User: Here is a nanobody designed against the archaeal large ribosomal subunit protein uL1.

Target: MQASTIASWVISLLRTLSSKLLEAIDAAKKSPSRNFVQSVELIVNVKDVDLTKPENRFTETIELPHGLGKKRRKICVIASGDLALRAERLQLVDKVLGKEDLEALVGNKRMAKKLAGKYDYFIVDPSMMGMAAKALGAALGARGKAPVPIPPGMELEKLVEKYSRSVTVRLRKGPMLGCIIGTEDMDSKALAENAEAVIARIVEKLEKRFRNVASIYVKKTMGEPVRVGIEEK

Starting binder: EVQLVESGGGLVQAGGSLRLSCAASGSSLFFPDSRWYRQAPGKQRELVASIESDGDTYYVDSVKGRFTISRDNAENTLYLQMNSLKPEDTAVYYCWDKATYGGLRKYWGQGTQVTVSS

The two are predicted to dock like this:
Amino acid sequence: MQASTIASWVISLLRTLSSKLLEAIDAAKKSPSRNFVQSVELIVNVKDVDLTKPENRFTETIELPHGLGKKRRKICVIASGDLALRAERLQLVDKVLGKEDLEALVGNKRMAKKLAGKYDYFIVDPSMMGMAAKALGAALGARGKAPVPIPPGMELEKLVEKYSRSVTVRLRKGPMLGCIIGTEDMDSKALAENAEAVIARIVEKLEKRFRNVASIYVKKTMGEPVRVGIEEK
Amino acid sequence: EVQLVESGGGLVQAGGSLRLSCAASGSSLFFPDSRWYRQAPGKQRELVASIESDGDTYYVDSVKGRFTISRDNAENTLYLQMNSLKPEDTAVYYCWDKATYGGLRKYWGQGTQVTVSS
């Protein structure tokens, strides 16, 4: 669909939001350093959405334009044969599960839950989707981690790279969405652009667009939330 | 490719029960969410029930307490148990699944007719 047709009022709103995001991110970065690199988190609260209706709920995965800095998503690839060998060679792939691994998992709920919790994204050879579903489907479903089948003609390397720098937001029963937008060592402008990408996707999915946004916050993992100044028009 | 096939419809007297089934093929799973819709003659298709990946369910007010949506991952089948049926429930019932194969498309079944006589 159409990325080339953006209403002029949306563009003006994003420019105003961009400066306010930058101010909030700079303020959030002032919270005390720790002995580990902290994530920078985005929190979006919505209003005037009837979340009892499943059609108003959503899950969206966004590839961040500047990546995650010193962090990346943990990726499990489910494949066999030559594709599994290619996956094993990729530094961004944390685990490869083959046919024998899936067969061993059928009926082993404890191990399935452990694996489902350990990795952020599961990229699956479409030919193995049935086996993956039988072995991990319940555990992945419970955690909202739908397997990602490799599209026809898509290079595995590109798909893995995309997901390694992606974040997922969910709007379910509660009116709050959150995700990381990078790490504290990243430039504040890069973090703001990442946040803009996430907010734009959220707004696109909401019936009333930005009018459904009640508030936006940013924070470091261990820091206090900083409110992003937003104006409704 | 995902194919959804509904079954279990038919003619039933008011107060009766039917169990609709929807089988998914092509090694698809019923998640992240699966739904039953219905369309009465001359009306727009409406959501009846949904079940999400974590088992969370939703029902439109007119069927709460009477209909139960469920899913059997081992059989890759979505169900709608319809009890205490009313003439107003007469419609073609469709299962719907958000495509997990390819991740990009929504799929509809061909529908199964439910007719409730007074």

How does it sit?

Reply: All structures and binding effects here are computed predictions, not laboratory measurements. Numbering is sequential along each chain, with no antibody scheme.

The binder's acidic CDR2 meets a basic patch: Glu52, Asp54 and Asp56 form salt bridges among target Arg57, Arg172 and Lys173, while binder Ser53 hydrogen-bonds to the backbone of target Gly141. Binder Leu47, Ser50 and Tyr58 gather around target Pro54, and binder Tyr37 hydrogen-bonds to target Glu55. In CDR1, Ser27 touches target Met129, and Phe31 lies against target Gly137, Ala146 and Pro147. CDR3's Tyr101 rests on target Pro126.

User: What happens with S27A, F31W and K98R together?

Reply: Predicted binding is about the same, so the start remains the working design. Binder Trp31 keeps the phenylalanine's partners and adds target Leu140, but Ala27 lets go of target Met129, and Arg98 loses the lysine's faint touch on target Thr59. These effects may cancel, or each may be small.

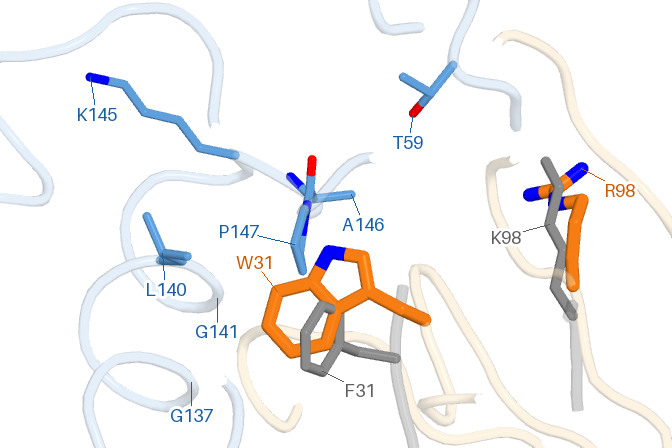
F31W and K98R near target Thr59, Gly137, Leu140, Ala146 and Pro147, with old side chains gray, new ones orange and target residues blue. These views use one predicted model apiece and draw its polar contacts as dashes; the text follows the consensus of the predictions, so the two can differ.

User: And T100S?

Reply: The swap is predicted to be neutral and is set aside. Binder Thr100 grazes target Pro147 and Pro149, while serine, a methyl group smaller, settles against Pro149.

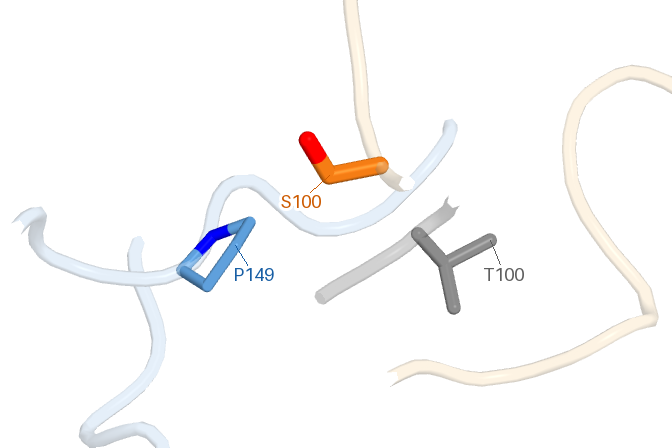
T100S beside target Pro149.

User: What about G103P?

Reply: Predicted binding holds level, so glycine stays. Neither residue at this CDR3 position keeps hold of the target. Binder Thr100 gains contact with target Ala146, with no evident benefit.

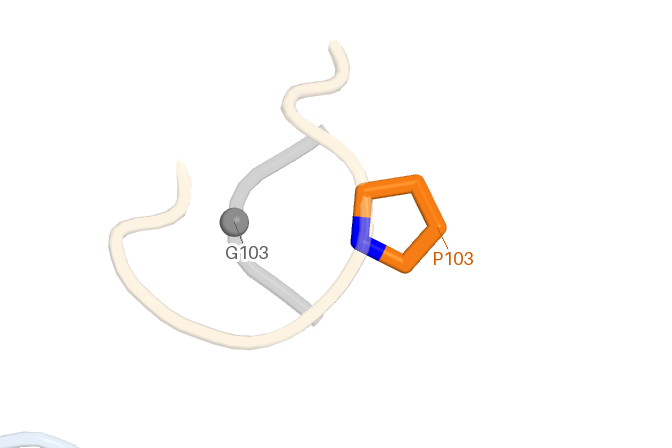
G103P, with the old binder laid onto the new pose and no target residue close enough to draw.

User: How does L29Y fare?

Reply: It makes no appreciable predicted difference and is dropped. Binder Leu29 skims target Ala133, and tyrosine only skims target Met129 instead, so the ring seems to find no snug seat.

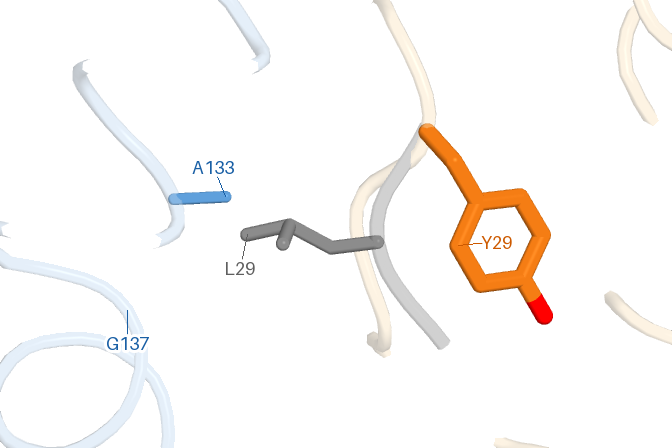
L29Y near target Ala133 and Gly137.

User: What does G102F do?

Reply: It is predicted to improve binding and joins the working design. Binder Gly102 only brushes target Pro149. Phenylalanine lies against target Thr61, Lys162 and Tyr163, and its backbone hydrogen-bonds to that tyrosine. Binder Arg35 also gains a hydrogen bond to the backbone of target Pro54. The ring probably helps by covering nonpolar surface that glycine cannot reach: an aromatic ring, a threonine methyl and a lysine's carbon chain can all offer it.

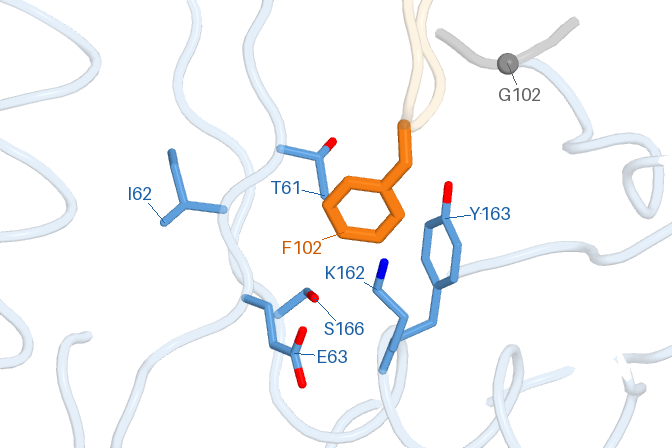
G102F near target Thr61, Lys162 and Tyr163, with the old binder laid onto the new pose.

User: And E52T?

Reply: This step is a predicted loss, so glutamate stays. Binder Glu52 leans on target Arg57 and forms salt bridges with it and Arg172. Short, uncharged threonine makes no lasting contact, which suggests that this arginine pair needs negative charge, reach or both.

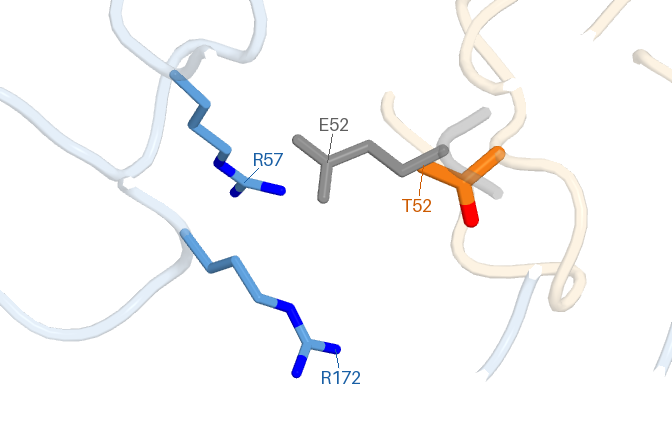
E52T beside target Arg57 and Arg172.

User: What comes of S28I, S50V and F102W?

Reply: Together they are predicted to impair binding severely, and none is kept. In the working design, Ser28 touches target Met129, Ser50 touches target Pro54, and Phe102 occupies the site around target Tyr163. The variant cannot be placed reliably on the target, so there are no new contacts to interpret. Crowding is conceivable, since all three side chains grow, but no single swap can be blamed.

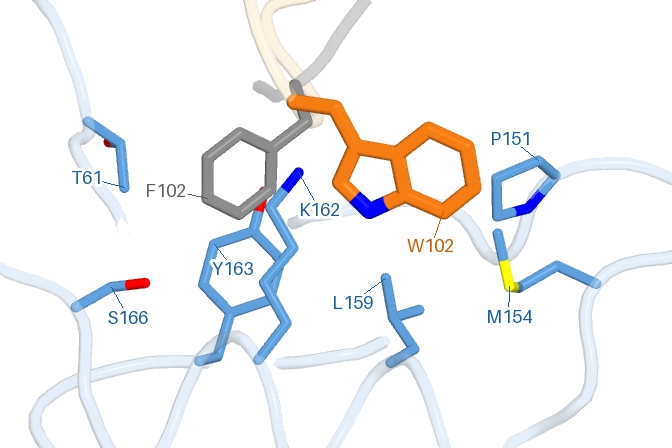
F102W among target residues including Thr61, Lys162 and Tyr163.

User: How about L104R?

Reply: Predicted binding is essentially unchanged, and leucine stays. Binder Leu104 has no consistent partner. Arginine forms a salt bridge with target Glu204 but also approaches target Arg201, so repulsion may offset the attraction.

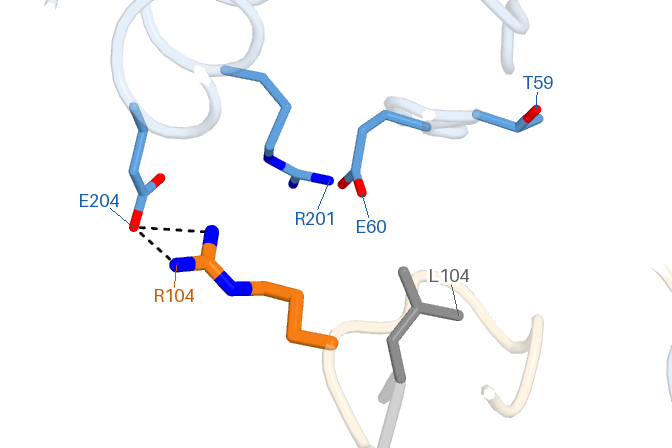
L104R with target Thr59, Glu60, Arg201 and Glu204.

User: And S28T with S50G?

Reply: The pair brings a large predicted loss and is discarded. The binder's serines rest on target Met129 and Pro54, whereas the variant has no dependable docking arrangement. Both steps that replace these two serines fare very badly, hinting that at least one matters, though neither separates them.

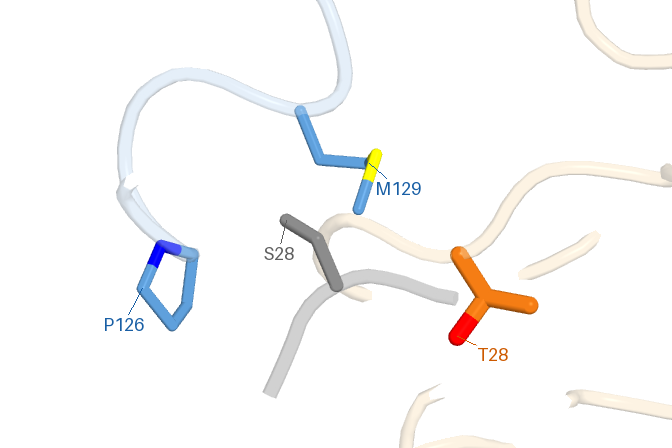
S28T near target Pro126 and Met129.

User: What does P32F change?

Reply: It gives a predicted gain and enters the working design alongside Phe102. Binder Pro32 touches only target Ala146; phenylalanine keeps that contact and extends to target Thr59 and Gly144. Small residues leave room for a ring to lie close, which plausibly explains the gain, although removing proline may also relax CDR1.

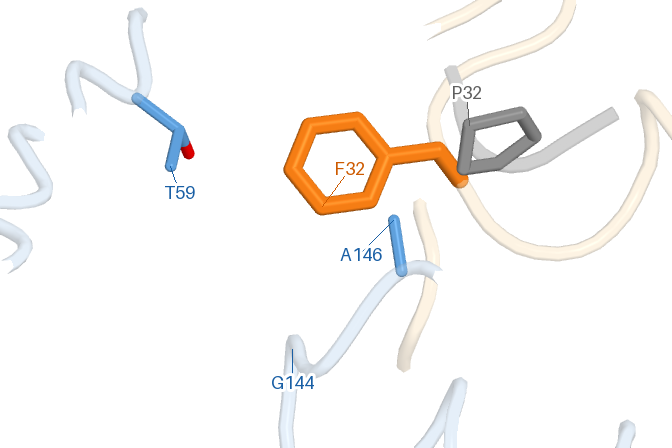
P32F with target Thr59, Gly144 and Ala146.

User: What about S53A?

Reply: The swap is predicted to impair binding and is rejected. Binder Ser53 sits against target Gly141 and hydrogen-bonds to its backbone. Alanine, lacking the hydroxyl, only grazes target Gly141 and Ala142, and binder Phe32 loses target Gly144. The likely cost is giving up a hold on this stretch with nothing in return.

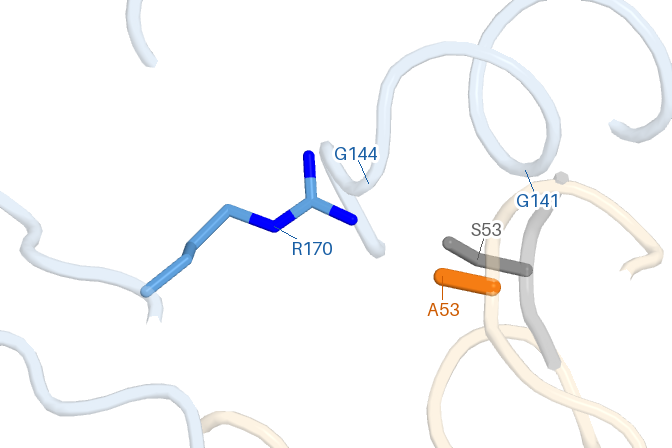
S53A near target Gly141, Gly144 and Arg170.

User: How does F31Y do?

Reply: A predicted loss follows, so phenylalanine stays. Binder Phe31 now contacts target Ala133, Gly137 and Pro147; tyrosine keeps the first two but loses the proline. The binder shifts, separating its Phe32 from target Gly144 and its Phe102 from target Lys162. The added hydroxyl may be hard to accommodate without disturbing other contacts.

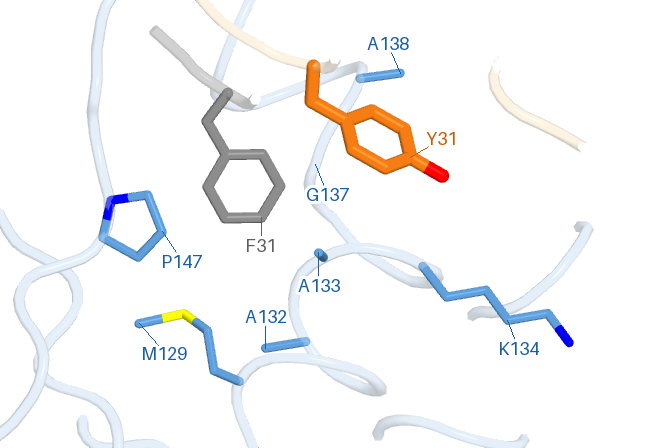
F31Y among target residues including Ala133, Gly137 and Pro147.

User: What if L29V and T100S come together?

Reply: They are predicted to improve binding, and both are carried forward. Binder Val29 brushes target Met129, where leucine had no regular partner. Ser100 keeps the threonine's light touches on target Ala146 and Val148, trading Pro147 and Pro149 for Tyr163. Binder Glu52 loses its close packing against target Arg57. These contacts do not explain the gain. T100S alone was neutral in an earlier design, but that does not isolate L29V here.

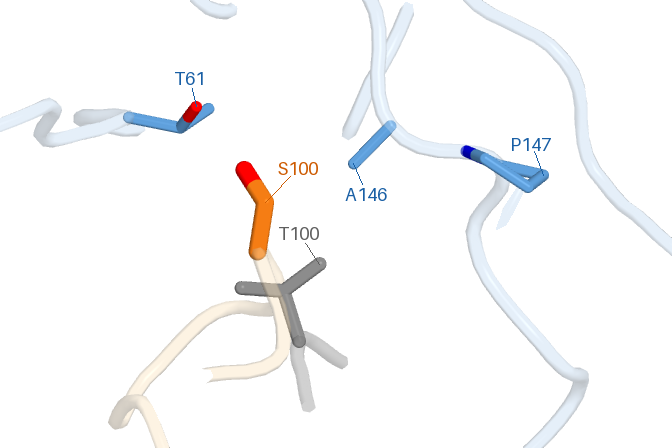
T100S near target Thr61, Ala146 and Pro147.

User: And F31Y on this working design?

Reply: Again it is predicted to impair binding and is left out. Here binder Phe31 has no persistent contact, while tyrosine lies against target Ala146 and Pro147 and hydrogen-bonds to the proline's backbone. Binder Val29, Phe32 and Leu104 gain target Ala133, Thr59 and Glu60, respectively. However, binder Phe30 loses target Met129, Ala133 and Gly137. Dislodging that neighboring ring may cost more than the new contacts repay.

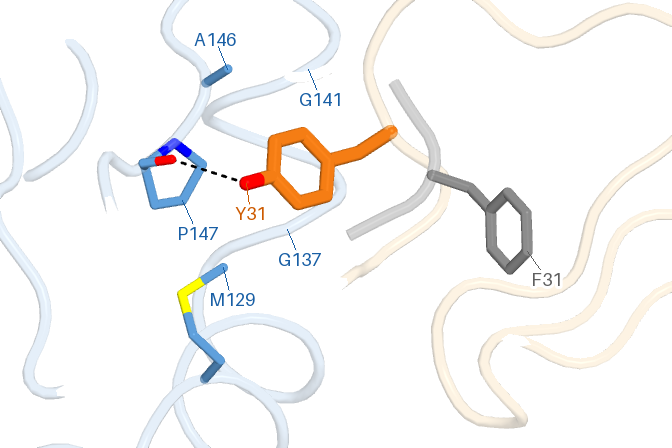
F31Y near target Met129, Gly137, Ala146 and Pro147, with the old binder laid onto the new pose.

User: What do S53Y, F102L and L104H do together?

Reply: The result is a predicted gain, and all three are kept. Binder Tyr53 exchanges serine's hold on target Gly141 for contact with Arg143, Gly144, Arg170 and Arg172; aromatic rings often lie well against arginine's flat end.

Binder Leu102 retains the phenylalanine's contacts with target Thr61, Ile62, Glu63, Lys162 and Tyr163, loses Ser166, and makes a backbone hydrogen bond to Tyr163. Binder His104 hydrogen-bonds to target Glu60, where leucine only skimmed Thr59 and Glu60.

Elsewhere, binder Ser28 gains target Met129 and binder Phe30 gains target Gly141 and Ala146, while binder Tyr37 no longer presses against target Glu55. No one swap can take the credit.

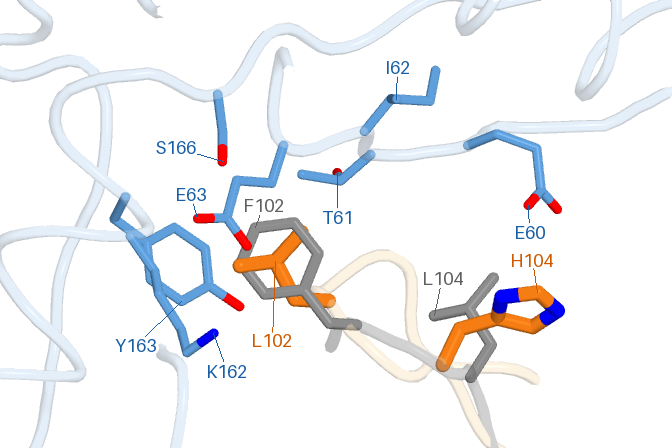
F102L and L104H with target residues including Glu60, Thr61, Lys162 and Tyr163.

User: Which design is best overall?

Reply: The one carrying L29V, P32F, S53Y, T100S, G102L and L104H relative to the start. It shows a large predicted gain over that design, and its interface is modelled with confidence.

Final binder: EVQLVESGGGLVQAGGSLRLSCAASGSSVFFFDSRWYRQAPGKQRELVASIEYDGDTYYVDSVKGRFTISRDNAENTLYLQMNSLKPEDTAVYYCWDKASYLGHRKYWGQGTQVTVSS

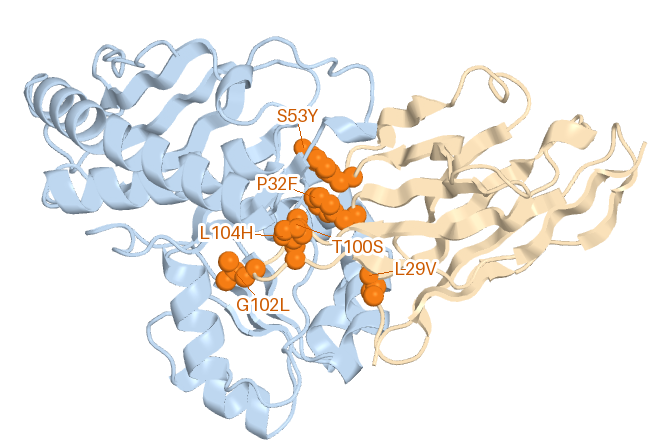
The whole final complex, with the target pale blue, the binder pale orange and side chains that differ from the start as orange spheres.

User: So what does this target want from a binder?

Reply: The predictions favor an acidic CDR2, with Glu52, Asp54 and Asp56 facing target Arg57, Arg172 and Lys173, though only Glu52 is tested directly. Binder position 53 appears to need a grip of its own, through serine's hydrogen bond or tyrosine's broad contact.

In CDR1, they favor aromatic rings over the target's small residues: Phe32 on target Thr59, Gly144 and Ala146, and Phe30 around target Gly137 and Gly141. In CDR3, they favor a hydrophobic phenylalanine or leucine at 102 against target Thr61, Lys162 and Tyr163, and possibly a hydrogen-bonding partner at 104 for target Glu60. Binder Arg35, Tyr37, Leu47, Ser50 and Tyr58 complete the hold around target Pro54 and Glu55.

The predictions disfavor threonine at binder position 52, alanine at 53, tyrosine at 31, and replacing Ser28 and Ser50 together. They also suggest that a new contact is worth little if it brings like charges together or unseats a well-placed neighbor.